Reshaping a Minibinder Against a TraR/DksA Family Regulator

An isoleucine on a helix of the target offers a branched, water-avoiding side chain to an approaching protein, with a leucine one turn before it and a glutamate one turn after. The target is a TraR/DksA family transcriptional regulator from Thermomonospora, and the binder is an 87-residue minibinder. All structures and outcomes here are computed, with binding predicted from modelled interfaces and never measured.

Target sequence: MATDAPGRLSSVQLQALRERIEADLSWRAIRLDQLVTRLREDPLSGTERPGLLAEVIAAETHLAELRRALERIGEGDFGRCERCGDPIGYALLKLRPLTSRCATCR

Starting binder: SKEEIKKEAEEKLKKYEEMEKADKNPPYFDPEELERQKKRLKELAKEYGLSDEEYLKQIMSLAEIVENIASKIGLYKFALEEYEENN

Here is the predicted structure of the unmutated complex.
Amino acid sequence: MATDAPGRLSSVQLQALRERIEADLSWRAIRLDQLVTRLREDPLSGTERPGLLAEVIAAETHLAELRRALERIGEGDFGRCERCGDPIGYALLKLRPLTSRCATCR
Amino acid sequence: SKEEIKKEAEEKLKKYEEMEKADKNPPYFDPEELERQKKRLKELAKEYGLSDEEYLKQIMSLAEIVENIASKIGLYKFALEEYEENN
């Protein structure tokens, strides 16, 4: 039984992860737009709006991570460690779909 | 006040540094992303004319929002650095 090592994602596993990433991207893009709209409607000039800029930055960061993951899916590199190239196991990707480094290269 | 923010950042930094030491399998941390967040905070603070206190509050808020412990540590350190720079 040669299934103990991290292996390549099956096409079904890859499709499931892609769909999760696409769905997450879609609703988070809507969330960012809502945050930016609120920021533009109520600029922070002298206001007590702590955290709104932080929320925008956090949302921008998360969207960039999701877009990078989709780029890697399109290029065929998704599920491979960016440092060493070894496959990242499906179990880890199921928990953390945006994982880009294997446990060794972390 | 700025002093209260400094004290909170020091407390948070100590807490998360202890948590990082205890974590035997830490998740991936991207130091280049941390630097982009710092730059973005500076840009937005200037664009919207934040006072020093408002700016420090935004750094603290971002540190609370991010989940990655190493990112939290970096942002709380950044808050302390910016406090010293502006005093």
């Amino acid at each position: 039984m040669a299934t103990d090592a991290p292996g390549r994602l099956s096409s079904v596993q890859l499709q499931a992860l892609r769909e999760r990433i696409e769905a997450d991207l879609s609703w988070r893009a809507i969330r960012l737009d809502q945050l930016v709209t609120r920021l533009r409607e109520d600029p922070l000039s002298g206001t007590e709006r702590p955290g709104l800029l932080a929320e925008v930055i956090a949302a921008e960061t998360h969207l960039a991570e999701l877009r990078r993951a989709l780029e890697r899916i399109g290029e065929g590199d998704f599920g491979r460690c960016e440092r060493c190239g070894d496959p990242i196991g499906y179990a880890l990707l199921k928990l953390r779909p945006l994982t880009s480094r294997c446990a060794t290269c972390r | 006040s700025k002093e209260e923010i400094k004290k909170e950042a020091e407390e948070k930094l100590k807490k998360y540094e202890e948590m990082e030491k205890a974590d035997k399998n830490p998740p991936y941390f991207d130091p280049e992303e941390l630097e982009r967040q710092k730059k973005r905070l500076k840009e937005l603070a200037k664009e919207y004319g934040l006072s020093d206190e408002e700016y420090l509050k935004q750094i603290m808020s971002l540190a609370e929002i991010v989940e990655n412990i190493a990112s939290k540590i970096g942002l709380y350190k950044f808050a302390l650095e910016e406090y010293e720079e502006n005093n």

The isoleucine is the target's Ile57, flanked by Leu53 and Glu60. The binder meets this surface mainly with its second helix, which carries positions 33 to 48, and its third, which carries positions 54 to 65. Each trial makes two swaps in the running best, initially the starting binder.

Trial 1. Relative to the running best, swapping Leu41 to Ile and Tyr48 to Val leaves the predicted association about the same. The binder's Ile41 touches the target's Ile57, as leucine does. The smaller Val48 keeps the target's Leu39 but trades Leu53 for Pro43. Both positions appear to accept another nonpolar shape, though neither swap is kept.

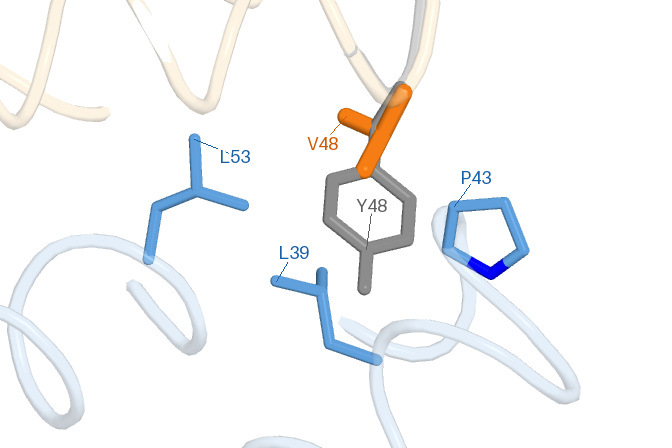
Tyr48 to Val near the target's Leu39, Pro43 and Leu53, with the old binder laid onto the new pose, the old side chain gray, the new one orange and target residues blue. The close-ups each come from a single predicted structure, whose polar contacts are dashed; a bond that most other predictions lack is treated as absent in the text.

Trial 2. Where Arg40 goes to Met and Leu44 to Lys, predicted affinity slips. The variant has no reliable placement, so only the old contacts offer clues. The binder's Arg40 lies against the target's Ile57 and forms a salt bridge with Glu60, which methionine cannot do. Lys44 would bring a charge to where leucine covers the target's Leu53 and Ile57. Both swaps are dropped.

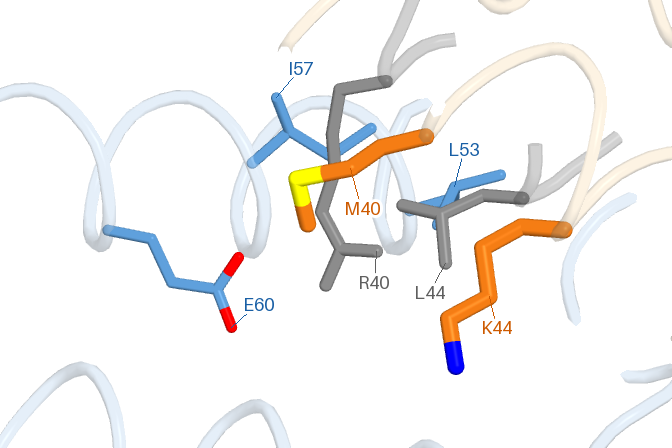
Arg40 to Met and Leu44 to Lys, with the target's Leu53, Ile57 and Glu60.

Trial 3. Should Tyr28 to Pro and Tyr48 to Phe be adopted, the target is expected to be held about as tightly. Proline preserves the contact with the target's Arg101. Phe48 leaves the target's Leu53 but touches its Leu39, Arg40 and Pro43. The binder's Glu47 gains a salt bridge to that Arg40, while its Leu62 loses the target's Ala58. These shifts may offset one another, and the running best stands.

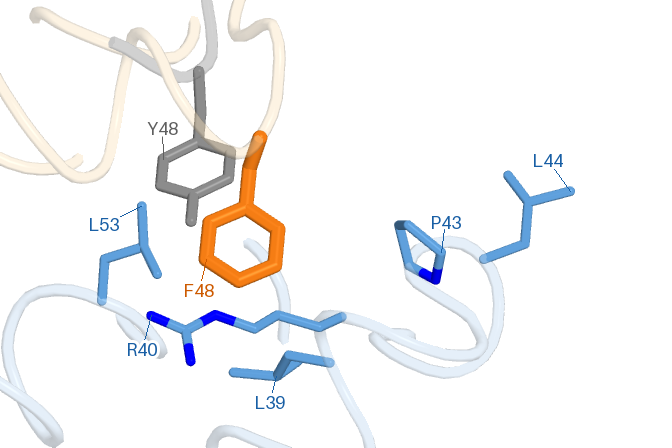
Tyr48 to Phe, with the target's Leu39, Arg40, Pro43, Leu44 and Leu53.

Trial 4. With Leu44 to Tyr and Leu62 to Ile, the predicted binding verdict is worse, and the pose is uncertain. The original leucines both touch the target's Ile57, with Leu44 also reaching Leu53 and Leu62 reaching Ala54 and Ala58. A bulky ring or a branch near the backbone may fit this surface less well. The binder keeps its leucines.

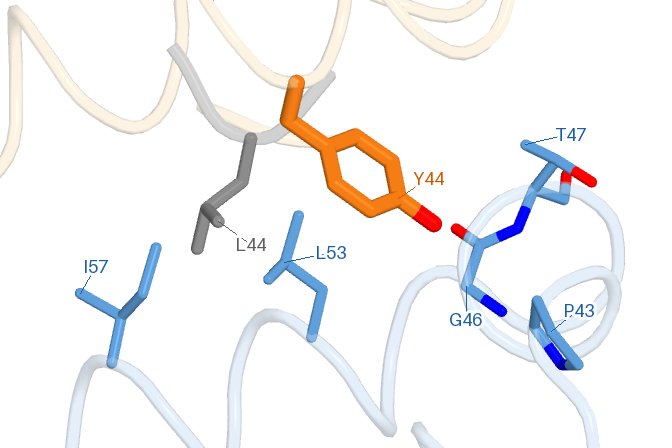
Leu44 to Tyr, with the target's Pro43, Gly46, Thr47, Leu53 and Ile57.

Trial 5. Against the running best, Pro26 to Leu with Leu62 to Arg weakens the modelled association. Position 26 loses its backbone hydrogen bond to the target's Arg106, and Arg62 leaves the nonpolar patch for the target's Thr61. The pose shifts, pulling the binder's Gln37 and Arg40 off the target's Ile57. A new salt bridge from the binder's Glu54 to the target's Arg49 apparently cannot compensate, and the pair is discarded.

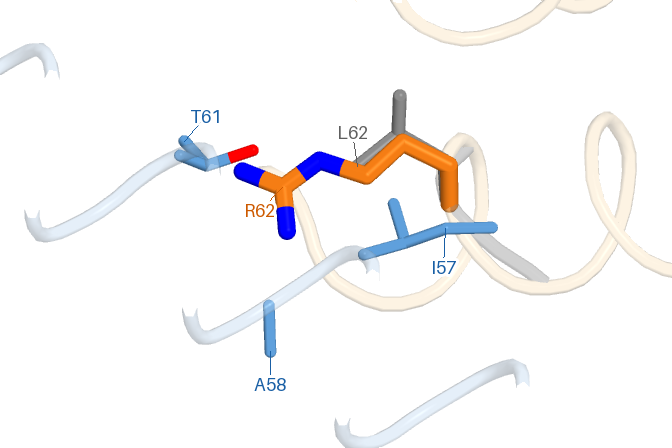
Leu62 to Arg, with the target's Ile57, Ala58 and Thr61 and the old binder laid onto the new pose.

Trial 6. When Leu50 becomes Lys and Leu62 becomes Lys, computed affinity falls. No dependable pose emerges. The binder's Leu50, in a loop, ordinarily touches the target's Leu44 and Leu53, so both swaps put charges opposite nonpolar groups. Stripping water from a charge without giving it a partner is costly, which may explain the loss. Neither lysine is kept.

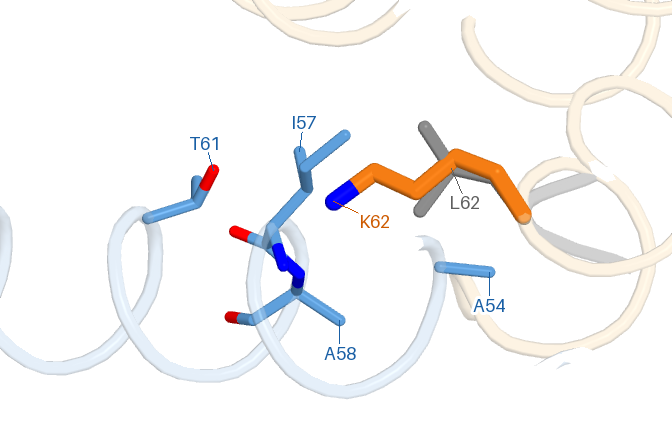
Leu62 to Lys, with the target's Ala54, Ile57, Ala58 and Thr61 and the variant laid onto the earlier pose.

Trial 7. If Glu54 to Lys and Leu62 to Gln are adopted, the target is predicted to be held far more weakly. The variant cannot be placed reliably. The binder's Glu54 only grazes the target's Thr47, which says little about the charge reversal. Glutamine's polar amide is plausibly a poor substitute for leucine against the target's Ala54, Ile57 and Ala58. The running best is unchanged.

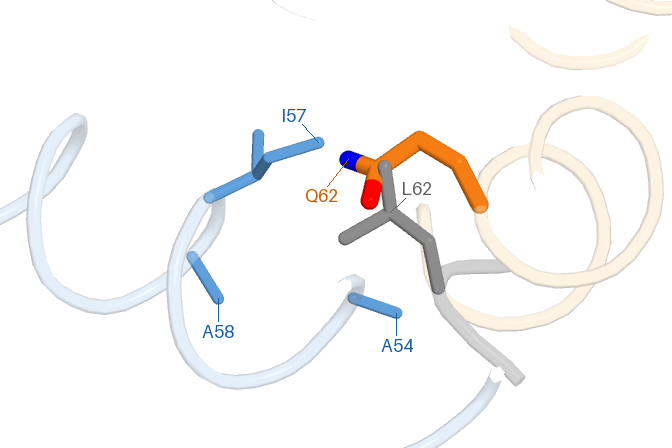
Leu62 to Gln, with the target's Ala54, Ile57 and Ala58.

Trial 8. For Leu44 to Ile and Gln58 to Lys, predicted binding is far worse, with no trustworthy pose. The binder's Gln58 nestles against the target's Pro50, Gly51 and Leu53 and hydrogen-bonds to the backbone of Leu53 and Ala54. A charge may sit badly there, and isoleucine may not reproduce leucine's fit at position 44. Both are set aside.

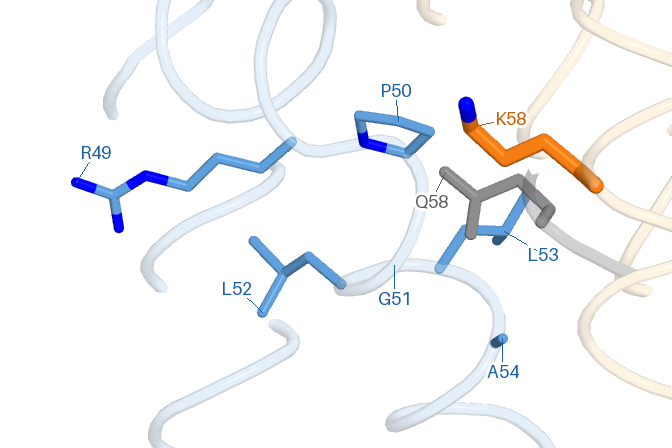
Gln58 to Lys, with the target's Arg49 through Ala54.

Trial 9. Compared with the running best, Arg40 to Tyr with Leu44 to Phe weakens the predicted association. Tyr40 touches the target's Leu53, Ile57 and Glu60 but forms no salt bridge. Phe44 trades the target's Ile57 for Leu39, which the binder's Tyr48 loses, and the binder's Gln58 gives up its hydrogen bond to the target's Ala54. Larger side chains seem to displace useful contacts, and neither ring is retained.

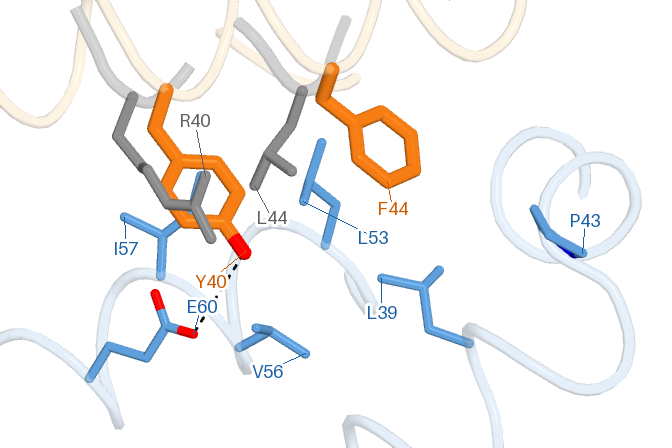
Arg40 to Tyr and Leu44 to Phe, with the target's Leu39, Pro43, Leu53, Val56, Ile57 and Glu60.

Trial 10. Where Glu33 goes to His and Arg40 to Gln, modelled affinity drops sharply. The pose is unresolved. The binder's Glu33 normally touches and hydrogen-bonds to the target's Thr61, an arrangement histidine may not reproduce. Neutral glutamine cannot supply arginine's salt bridge to the target's Glu60. The pair is not carried forward.

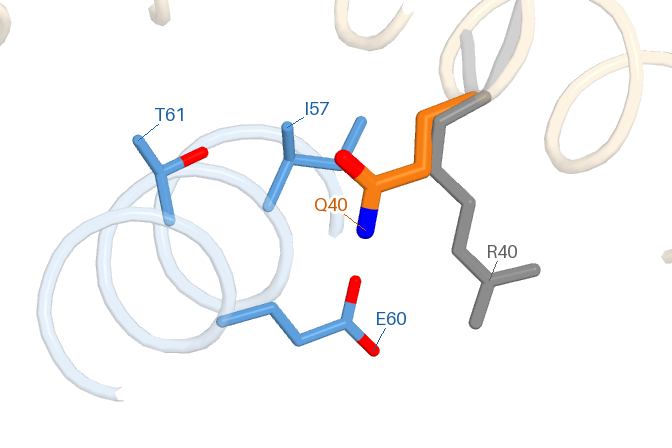
Arg40 to Gln, with the target's Ile57, Glu60 and Thr61 and the variant laid onto the earlier pose.

Trial 11. Should Arg40 to His and Leu41 to Trp be adopted, the expected hold on the target is much weaker. Again no convincing pose appears. Both original residues touch the target's Ile57. Histidine is shorter than arginine and mostly uncharged, making it a doubtful partner for the target's Glu60, while tryptophan may crowd a space that accepts leucine or isoleucine. Both swaps are dropped.

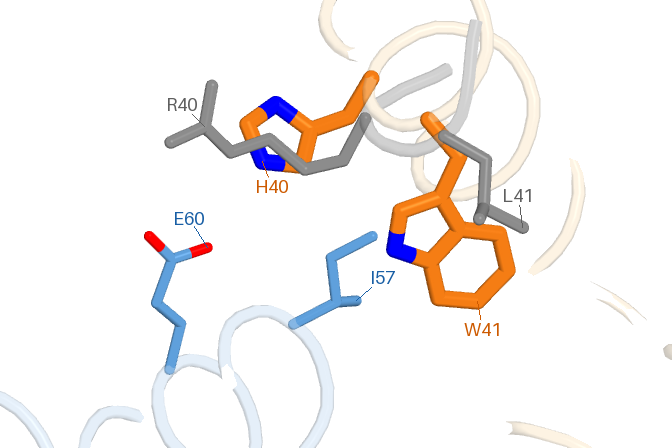
Arg40 to His and Leu41 to Trp, with the target's Ile57 and Glu60 and the variant laid onto the earlier pose.

Trial 12. With Lys24 to Pro and Glu33 to Ile, the predicted binding verdict is improved. Position 33 gives up the target's Thr61, hydrogen bond included, and rests against Glu65. Removing a negative charge near the target's Glu60 and Glu65 may ease repulsion. Position 24 makes no lasting target contact before or after, though proline could stiffen its loop. The credit cannot be divided, and both swaps enter the running best.

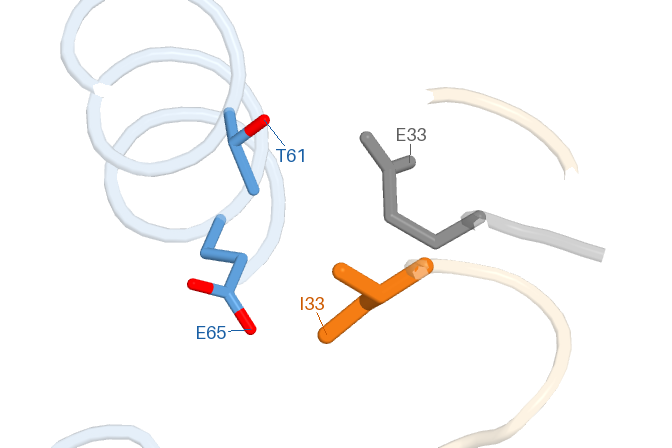
Glu33 to Ile, with the target's Thr61 and Glu65.

Trial 13. Relative to the new running best, Tyr48 to Arg with Leu50 to Val scarcely alters the computed association. Arg48 keeps the target's Leu39 and Pro43 but loses Leu53, and position 50 moves from the target's Leu53 to its Leu44. Perhaps in compensation, the binder's Leu41 reaches Leu53 and its Ser61 hydrogen-bonds to the backbone of the target's Gly51. Neither swap is kept.

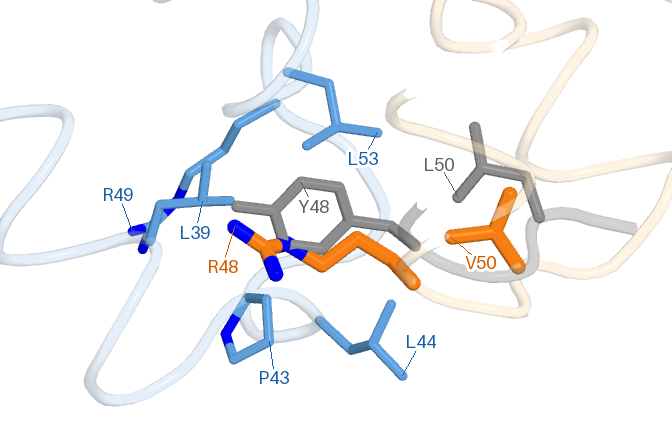
Tyr48 to Arg and Leu50 to Val, with the target's Leu39, Pro43, Leu44, Arg49 and Leu53.

Trial 14. When Arg40 becomes Lys and Leu50 becomes Asp, predicted affinity falls steeply. Lysine still touches the target's Ile57 but misses the Glu60 salt bridge, suggesting that arginine's reach and shape matter as well as its charge. Asp50 exchanges the target's Leu53 for a salt bridge with Arg49. The binder's Gln37 also loses the target's Ile57, and its Tyr48 trades Leu39 and Pro43 for Arg49. The running best stands.

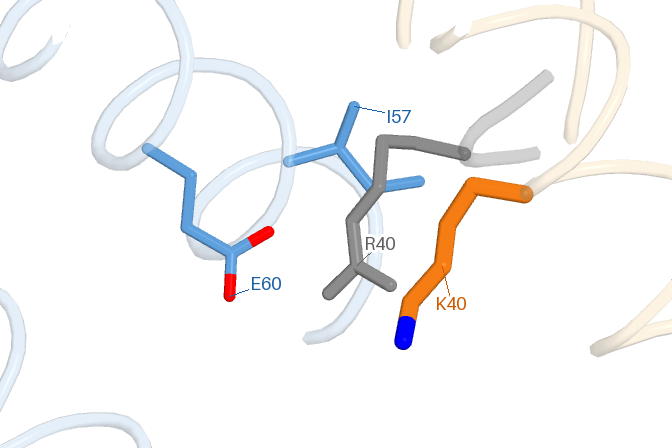
Arg40 to Lys, with the target's Ile57 and Glu60.

Trial 15. If Ile33 to Leu and Arg40 to Ala are adopted, the modelled grip on the target is far looser. Leu33 keeps the target's Glu65 and adds Thr61. Ala40 retains the target's Ile57 but cannot pair with Glu60, and the binder's Gln37 loses both Ile57 and its hydrogen bond to Thr61. The missing arginine is the likelier cause, although it is not tested alone. Both swaps are discarded.

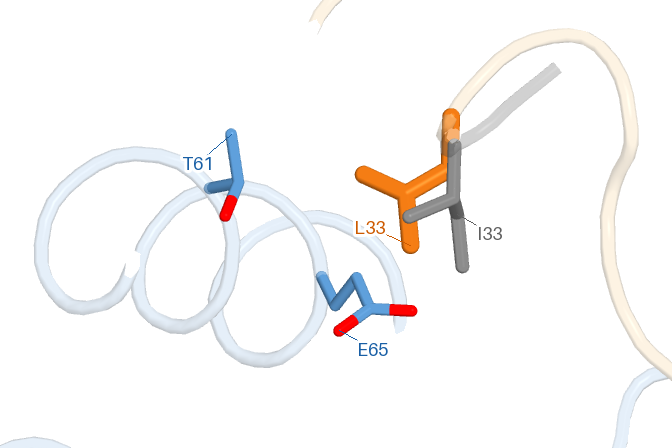
Ile33 to Leu, with the target's Thr61 and Glu65.

Trial 16. For Leu50 to His and Leu62 to Val, predicted binding is about steady. His50 lets go of the target's Leu53, while Val62 keeps Ala54 and Ile57 but loses Ala58. The pose shifts, costing contacts at the binder's Tyr28 and Tyr48. In exchange, its Asp23 forms a salt bridge with the target's Arg96, and its Pro24 and Asn25 meet the target's Arg106 and Leu92. These gains may balance the losses, and the pair is not retained.

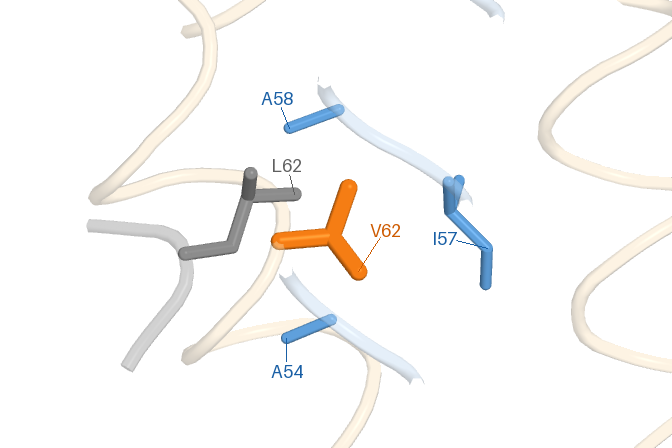
Leu62 to Val, with the target's Ala54, Ile57 and Ala58.

Trial 17. Against the running best, Tyr28 to His with Leu62 to Ile greatly weakens the predicted association. Tyrosine's contact and hydrogen bond with the target's Arg101 give way to histidine contacts with Arg72, Glu82 and the backbone of Leu98. Ile62 loses the target's Ala58, and the pose shifts. The binder's residues 23 to 25 gain the same partners as in trial 16, so the contacts do not readily explain the different outcome. Neither swap is kept.

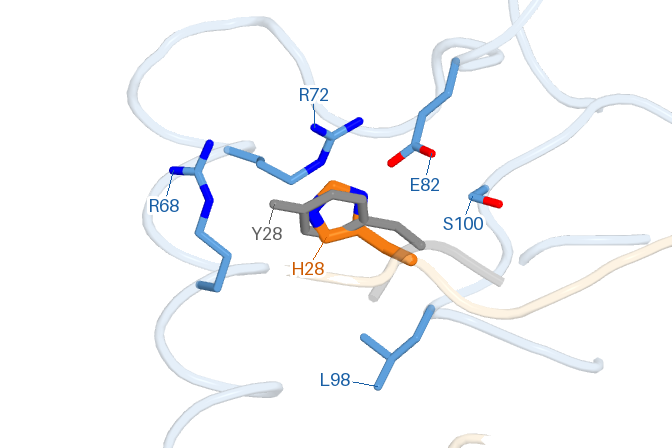
Tyr28 to His, with the target's Arg68, Arg72, Glu82, Leu98 and Ser100 and the old binder laid onto the new pose.

Trial 18. Where Gln58 goes to Met and Ile69 to Pro, predicted affinity climbs. Glutamine's hydrogen bonds to the backbone of the target's Pro50, Leu53 and Ala54 give way to methionine packing against the same residues. A flexible, uncharged chain plausibly suits this nonpolar patch. The binder's Glu54 gains the target's Pro50, its Tyr48 trades Pro43 for Arg49, and its Leu62 loses Ala54. Position 69, in the fourth helix, has no stable target contact either way, but an indirect effect remains possible. Both swaps are carried forward.

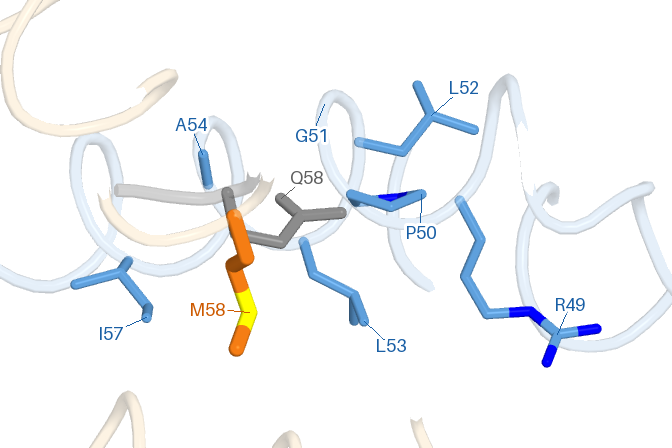
Gln58 to Met, with the target's Arg49 through Ala54 and Ile57.

The best design overall is that of trial 18, carrying Lys24 to Pro, Glu33 to Ile, Gln58 to Met and Ile69 to Pro. It is predicted to bind far better than the starting binder, and its interface is modelled with confidence.

Final binder: SKEEIKKEAEEKLKKYEEMEKADPNPPYFDPEILERQKKRLKELAKEYGLSDEEYLKMIMSLAEIVENPASKIGLYKFALEEYEENN

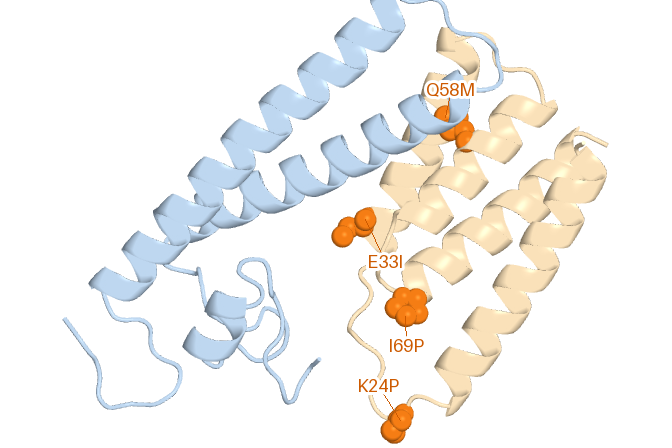
The whole final complex, with the target pale blue, the binder pale orange and the side chains that differ from the start as orange spheres.

Because the swaps come in pairs, the lessons for single positions are inferences. The predictions favor a binder that covers the target's Leu53 and Ile57 with medium-sized nonpolar side chains: leucine at 44, leucine or isoleucine at 41, and leucine at 62, where valine is tolerated in a shifted pose. They favor arginine at 40, touching the target's Ile57 while pairing with Glu60, since every variant that replaces it fares worse. Alongside, the binder's Gln37 hydrogen-bonds to the target's Thr61, its Tyr28 meets Arg101, and its Ile65 lies against Ala54 and Glu55. Isoleucine at 33 and methionine at 58 are favored, each together with a proline that makes no lasting target contact. Position 48 is permissive, and position 50 accepts valine or histidine.

The predictions argue against charges at the binder's positions 44, 50, 58 and 62, large rings at 41 and 44, and glutamine or isoleucine at 62. Above all, they favor keeping the nonpolar cover and the Glu60 salt bridge intact, even when a swap offers a new salt bridge elsewhere.